# Tuning a helical minibinder against ribosomal protein bL21

The target is large ribosomal subunit protein bL21 from Protochlamydia amoebophila: MYAIIKTGGKQYRVQEGDIIDVELLNTDPGAQVEFGEVLFAFDGAKTQIGKPGIPNFLVYGEVVGTVKGEKVTSLKYKPSHNQCRKWGHRQHYTRVKITGIGSKRKGKEGNHGS

The starting binder is a 73-residue miniprotein: DREEWIDRAMDLIFEILQTLDAAEGRYSRRVRRRVYSILDDLRRLLRNGDFSRRAVRAFENAVRYFERFLRDN

Predicted structure:
């Protein structure tokens, strides 16, 4: 199943099992997250197009961790100097593993043993 | 290959949606509705699971129409 989500002002094409780097989320590593702005979905037979978002449709993920956006800065400068940190607030991304794509569901949070 | 065709179609849909988002209201509601109509045509091709030459050609024509439409608007 494929989906296109919008988060942090950017769009991502995802499948279940994909790992993506999104704009910073207010979540801890290992947390379950939901992406509610799903612009397009295709499950091999059915398609849905949002205008802009598909109602009652979510992409589920598990936060892997936070990664730095230093790729651009590191290419320009010596990595050991960390030019991004001089600005006090460098670009941070949340790395998320996509665990599910589909209609809105509550099963994962409803299990108090998680 | 069917999976490659789907992947290319998803890339195109992704580009169309990114173009609409980047415009941020630069296009009128009429223009946006027309782009969503193009997306709906692409959706039907994907839904049918048809990757025949006919379907691929129809898909490519939708791409060219979309690109021309954006250039003209």
């Amino acid at each position: 199943m494929y989906a296109i989500i919008k988060t942090g002002g950017k769009q991502y094409r995802v499948q279940e099992g994909d790992i993506i780097d999104v704009e910073l989320l207010n979540t801890d590593p290992g947390a379950q997250v939901e992406f509610g702005e799903v612009l397009f979905a295709f499950d091999g037979a059915k398609t849905q197009i949002g205008k802009p978002g598909i109602p009652n449709f979510l992409v589920y993920g598990e936060v892997v961790g936070t990664v730095k956006g230093e790729k651009v800065t590191s290419l320009k400068y010596k990595p050991s100097h960390n030019q991004c940190r001089k600005w006090g607030h460098r670009q941070h991304y949340t790395r998320v593993k996509i665990t599910g794509i589909g209609s809105k569901r509550k099963g994962k949070e409803g299990n108090h043993g998680s | 290959d069917r999976e490659e065709w789907i992947d290319r179609a998803m890339d195109l849909i992704f580009e169309i949606l990114q173009t609409l988002d980047a415009a941020e209201g630069r296009y009128s509601r009429r223009v946006r509705r027309r782009v969503y109509s193009i997306l709906d045509d692409l959706r039907r091709l994907l839904r049918n699971g048809d990757f025949s030459r006919r379907a691929v050609r129809a898909f490519e024509n939708a791409v060219r129409y979309f690109e021309r439409f954006l250039r003209d608007n």

The site lies mostly on the target's β-strands. It offers hydrophobic and aromatic side chains such as Y2, I4, F40, F42 and I49, along with polar and charged ones such as Q11, R13 and T47. Nothing here is measured: both the structures and the effects on binding come from a computer model.

Each variant adds one mutation to the working design, meaning the best sequence so far, and is compared with it.

## Helix 1 across the strands

The binder's Q18 sits in helix 1 and has no reliable contacts, because the model cannot place the starting design with confidence. What does Q18L do to binding?

Predicted binding becomes much stronger, and Q18L enters the working design. The binder now has a defined position, with L18 against the target's Q11. Leucine favors helices and can cover the nonpolar part of a glutamine side chain, which may help settle an uncertain interface.

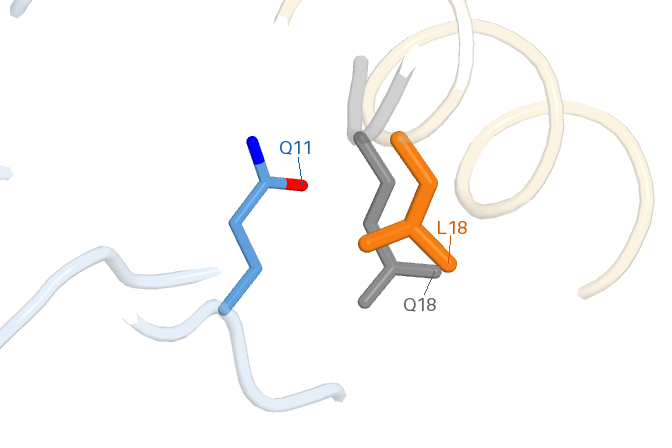
Q18L beside the target's Q11, with the old side chain in gray, the new one in orange and the target residue in blue. Dashes in these pictures mark polar contacts in a single prediction; the text counts only contacts that most of the models share.

The binder's I13 rests on the target's I4 and F40. Does I13F weaken or strengthen binding?

Neither: the prediction holds steady, so I13 stays. Phenylalanine keeps the contact with F40 but loses I4, while other contacts come and go. The larger ring seems to fit without adding anything useful.

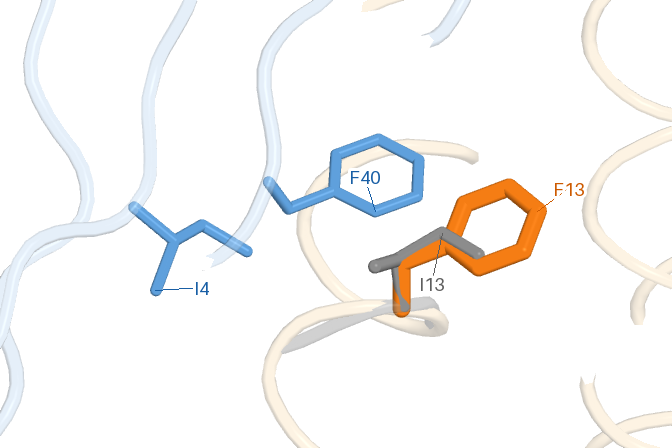
I13F with the target's I4 and F40.

## Phenylalanines on helices 1 and 3

In helix 3, the binder's F59 touches the target's F40, F42 and T47. Does binding rise after F59M?

No, it is predicted to stay flat, and the mutation is set aside. Methionine reaches only F42, which suggests that a flexible hydrophobic chain can stand in for the ring without matching all its contacts.

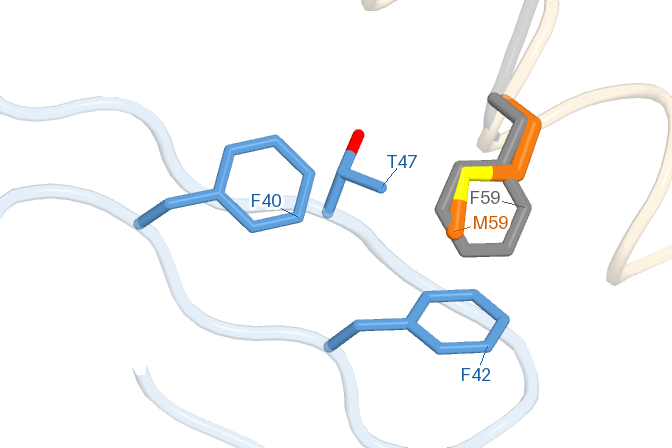
F59M with the target's F40, F42 and T47.

The binder's F14, in helix 1, lies across the target's I4, Q11 and Y12. If the budget covers only variants that improve binding, does F14M qualify?

It doesn't; computed binding is about level, and F14 stays. Methionine keeps the same partners and adds the target's R13. It is apparently long enough to cover this patch much as the ring does.

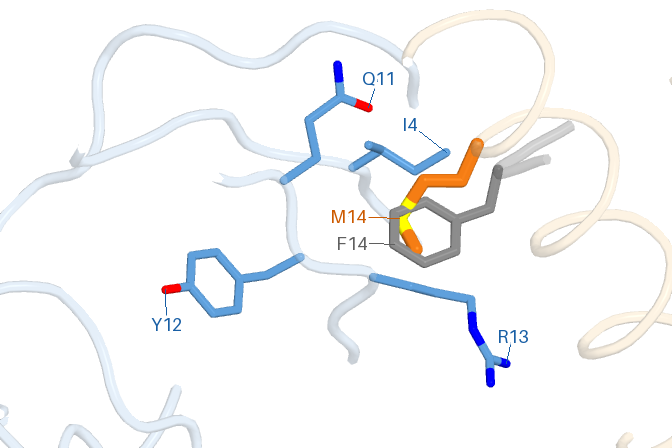
F14M with the target's I4, Q11, Y12 and R13.

Back at the binder's F59, with its contacts to the target's F40, F42 and T47, is F59V better, worse or the same as the working design?

It is predicted to be far worse and is dropped. Valine touches only F42, and the binder's M10 and I13 both lose the target's I4. Methionine here also touches only F42, so the contacts don't fully explain the gap. Valine's short reach and β-branched shape, which suits helices less well, may be responsible.

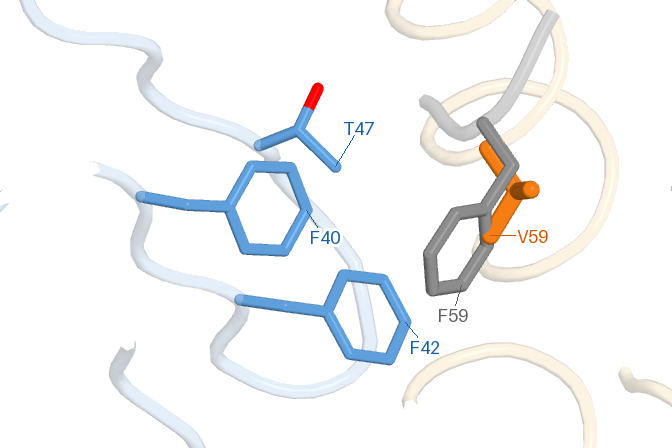
F59V with the target's F40, F42 and T47.

## Around the target's Y2 and R13

The binder's M10, in helix 1, meets the target's Y2, I4, R13 and F40. What effect does M10V have on binding?

Modelled binding becomes slightly stronger, and M10V is carried forward. Valine gives up I4 and keeps the rest. Meanwhile the binder's D7 gains a hydrogen bond to the target's Y2, and its F14 reaches the target's R13. A compact side chain may let these neighbors settle more comfortably.

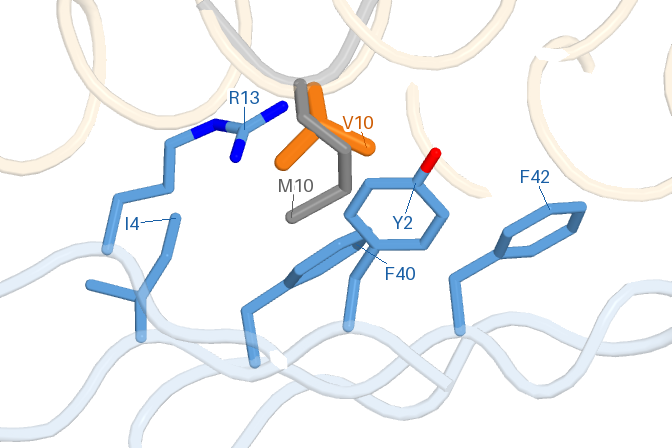
M10V among the target's Y2, I4, R13, F40 and F42.

The binder's F14 now spans the target's I4, Q11, Y12 and R13. Does F14L strengthen binding or weaken it?

It weakens predicted binding, so F14 remains. Leucine holds on to I4 alone. Since methionine is tolerated here, the position probably needs reach more than aromaticity, and leucine falls short.

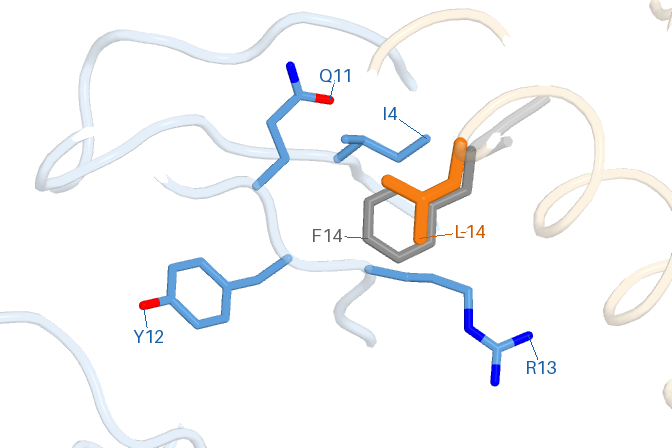
F14L with the target's I4, Q11, Y12 and R13.

The binder's D11 lies against the target's R13 and forms a salt bridge with it. Does binding go up with D11Y?

No, the prediction hardly moves, and D11 is kept. Tyrosine still lies against the arginine, but the salt bridge is gone. Elsewhere the binder's E3 gains a hydrogen bond to the target's Q15, and its D7 loses the one to the target's Y2. Aromatic rings pair well with arginine, which may offset the lost charge.

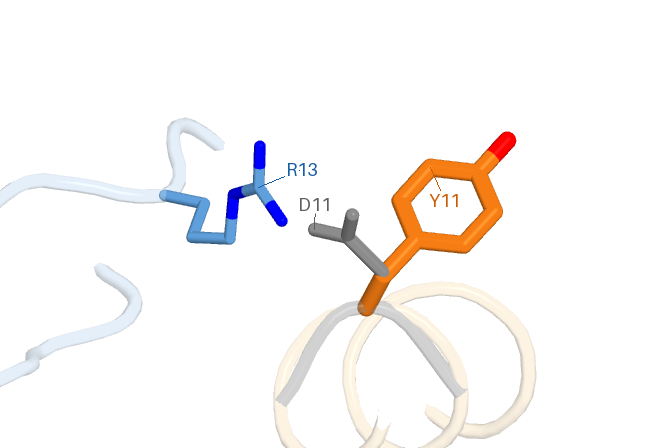
D11Y beside the target's R13.

A turn away, the binder's D7 touches and hydrogen-bonds to the target's Y2, and makes both a salt bridge and a backbone hydrogen bond with the target's R13. Does D7W earn a place on a shortlist of improvements?

It doesn't; expected binding falls sharply, and the model can no longer place the binder reliably. Tryptophan removes the negative charge and adds considerable bulk, either of which could disrupt this polar network.

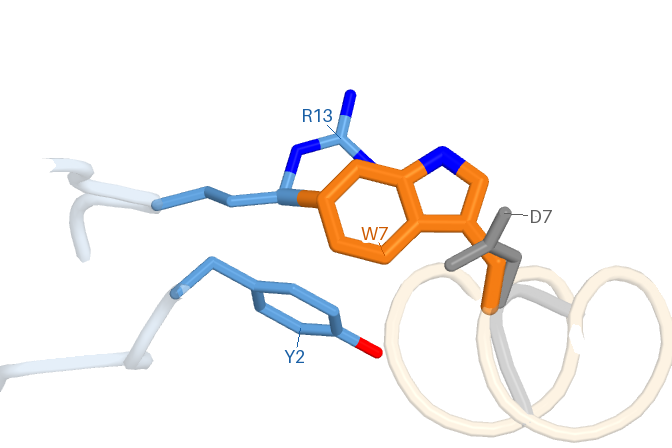
D7W near the target's Y2 and R13, with the previous binder superimposed on the variant's pose.

## From the target's F40 to K51

The binder's A58, in helix 3, sits against the target's F42 and K46 and has a backbone hydrogen bond with its T47. Is A58S better, worse or no different?

It is worse in the model, and alanine stays. Serine adds hydrogen bonds to T47 but loses F42. The new bonds may not repay the cost of taking a hydroxyl out of water, and serine is also a poorer helix former.

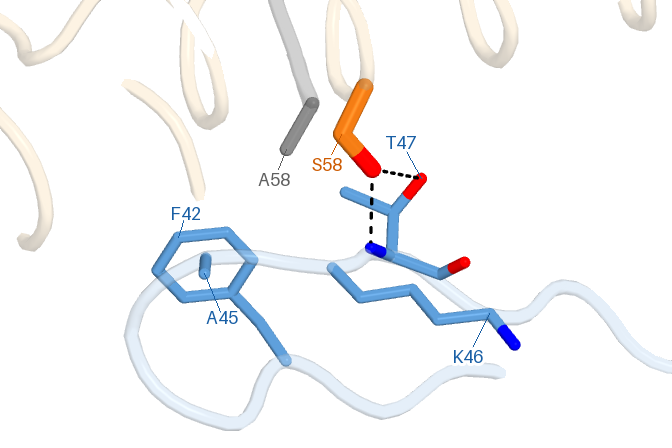
A58S with the target's F42, A45, K46 and T47.

The binder's V10 contacts the target's Y2, R13 and F40. How does V10L change binding?

Predicted binding becomes weaker, so V10 is retained. Leucine has the same partners, but the hydrogen bond between the binder's D7 and the target's Y2 disappears, as it does with methionine here. That bond is also lost in D11Y without penalty, so the likelier explanation is that valine's smaller size fits better.

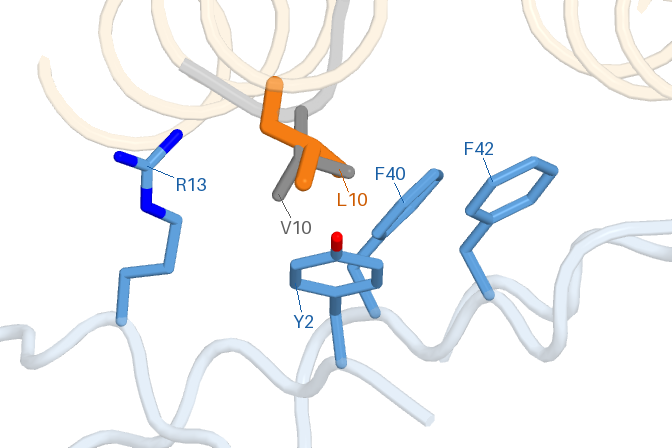
V10L among the target's Y2, R13, F40 and F42.

In the working design, the binder's I13 now touches only the target's F40. Does I13M raise binding?

No, computed binding stays flat, and the mutation is not kept. Methionine also rests on F40, while the binder's V10 loses its contact there. With isoleucine, phenylalanine and methionine performing alike, this position seems to accept a range of hydrophobic shapes.

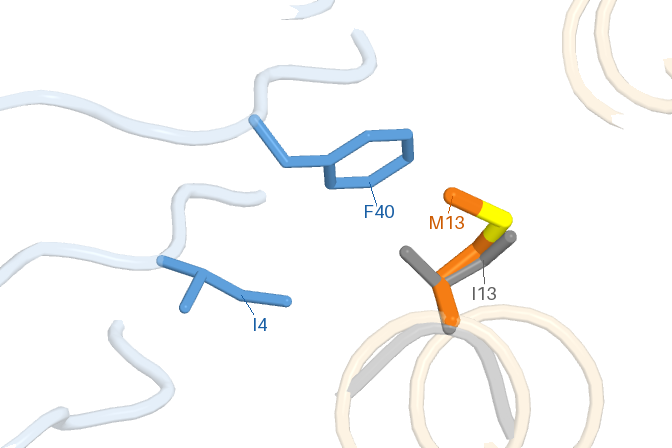
I13M with the target's I4 and F40.

Further along helix 3, the binder's Y65 leans on the target's I49 and K51. If only gains in binding are worth paying for, does Y65R make the cut?

It doesn't; predicted binding drops steeply, and no dependable binding arrangement emerges. Arginine takes a flat nonpolar surface away from I49 and would put a positive charge near K51, both plausible causes.

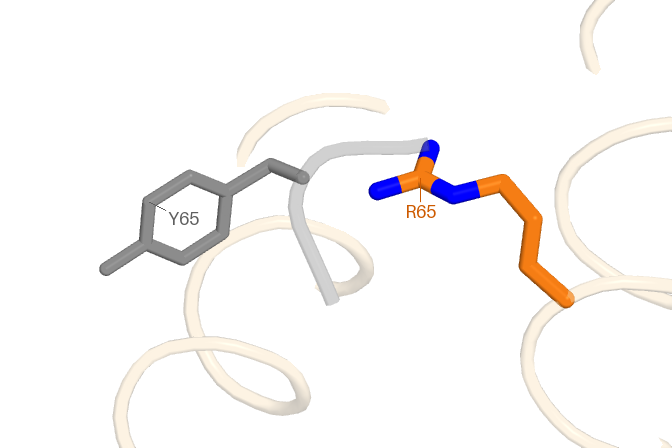
Y65R in close-up, with the previous binder superimposed on the variant's pose.

The binder's A58 still sits by the target's F42, K46 and T47. How does A58D compare with the working design?

It is predicted to be far worse and is discarded. The binder's placement becomes uncertain, even though the target's K46 might have offered a charge partner. Together with the serine result, this suggests a snug spot that resists larger, more polar side chains.

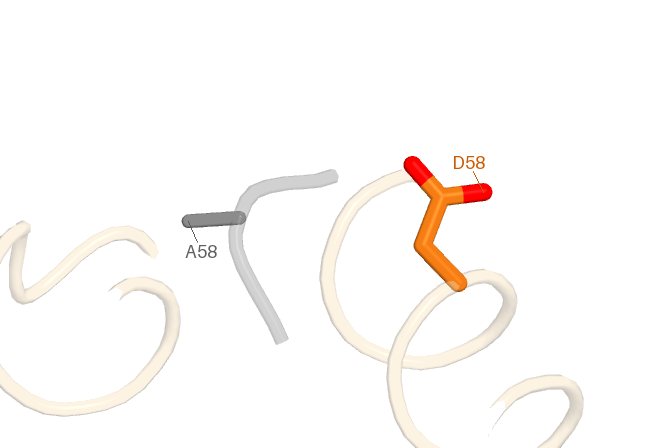
A58D in close-up, with the previous binder superimposed on the variant's pose.

The binder's F59 now contacts the target's F42 and T47. What consequence does F59L have for binding?

Essentially none in the prediction, so F59 stays. Leucine touches only F42, just as methionine and valine do. Of these, only valine is penalized, which fits a need for a hydrophobic side chain that is longer or lacks β-branching.

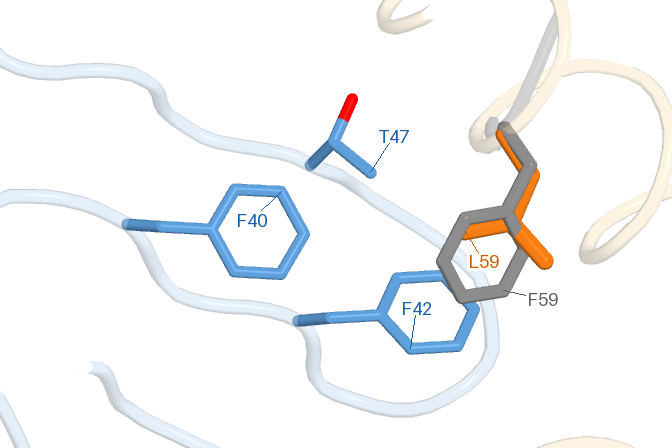
F59L with the target's F40, F42 and T47.

## Toward the ends of helix 1

Early in helix 1, the binder's I6 lies on the target's Y2 and F42. Does I6W loosen or tighten binding?

It tightens modelled binding slightly and joins the working design. Tryptophan keeps both partners and extends to G44 in a target loop, although the binder's A58 loses the target's F42. The broad ring probably covers more of this aromatic patch.

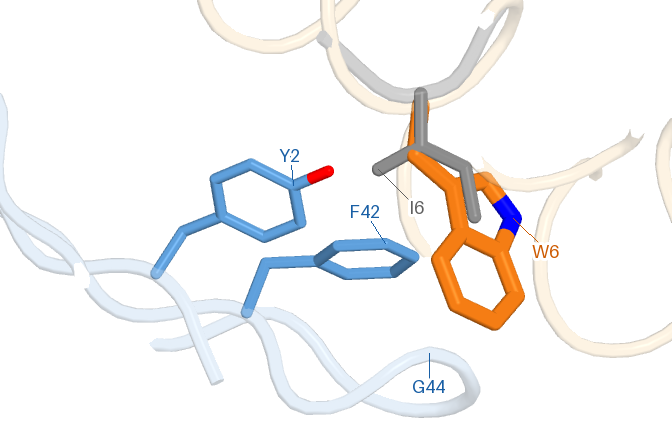
I6W with the target's Y2, F42 and G44.

The binder's L18 still rests against the target's Q11. Does binding rise after L18Q, which restores the starting residue?

No, it is predicted to stay about the same, and L18 is kept. Glutamine makes a backbone hydrogen bond with Q11 in place of leucine's packing. The large effect of Q18L therefore seems to depend on context: with V10 and W6 present, the interface may no longer need leucine's help.

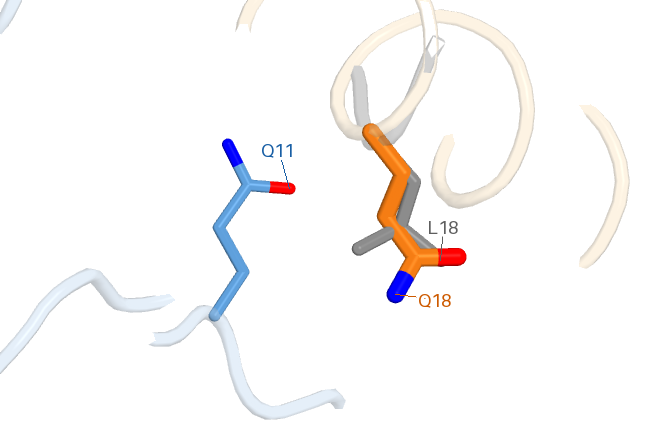
L18Q beside the target's Q11.

## The whole interface

The best design carries I6W, M10V and Q18L. Its interface is modelled with confidence, and it is predicted to bind far better than the starting design.

Its sequence is: DREEWWDRAVDLIFEILLTLDAAEGRYSRRVRRRVYSILDDLRRLLRNGDFSRRAVRAFENAVRYFERFLRDN

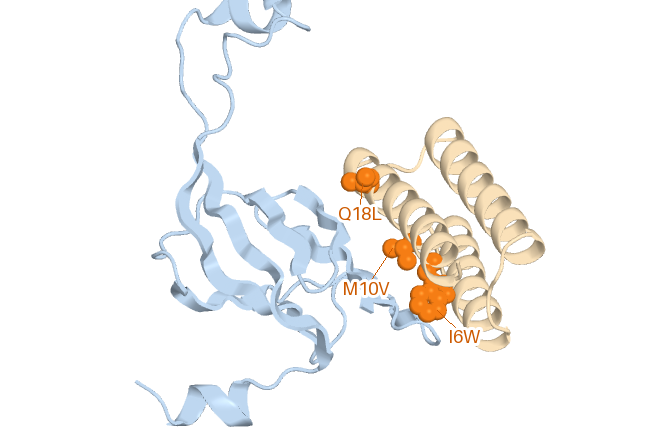
The final complex, with the target in pale blue, the binder in pale orange and the side chains that differ from the start as orange spheres.

Against this target, the predictions favor a largely hydrophobic face on helices 1 and 3, with acidic residues meeting the target's basic ones. On binder helix 1, they favor aspartate at position 7 for the target's Y2 and R13, and a far-reaching phenylalanine or methionine at 14. Tryptophan at 6 and compact valine at 10 each bring a small advantage. Leucine at 18 helps the starting sequence greatly but is replaceable in the final one. Position 13 accepts several hydrophobic residues, and position 11 can trade its salt bridge for a tyrosine contact.

On binder helix 3, the predictions favor alanine at 58 close to the target's T47, phenylalanine, methionine or leucine at 59 against the target's F42, and tyrosine at 65 over the target's I49 and K51.

They argue against giving the binder tryptophan at 7, leucine at 10 or 14, serine or aspartate at 58, valine at 59 or arginine at 65. Hydrophobic residues have to be matched to their spot: valine is preferred to leucine at position 10, while at 59 leucine is tolerated and valine is costly.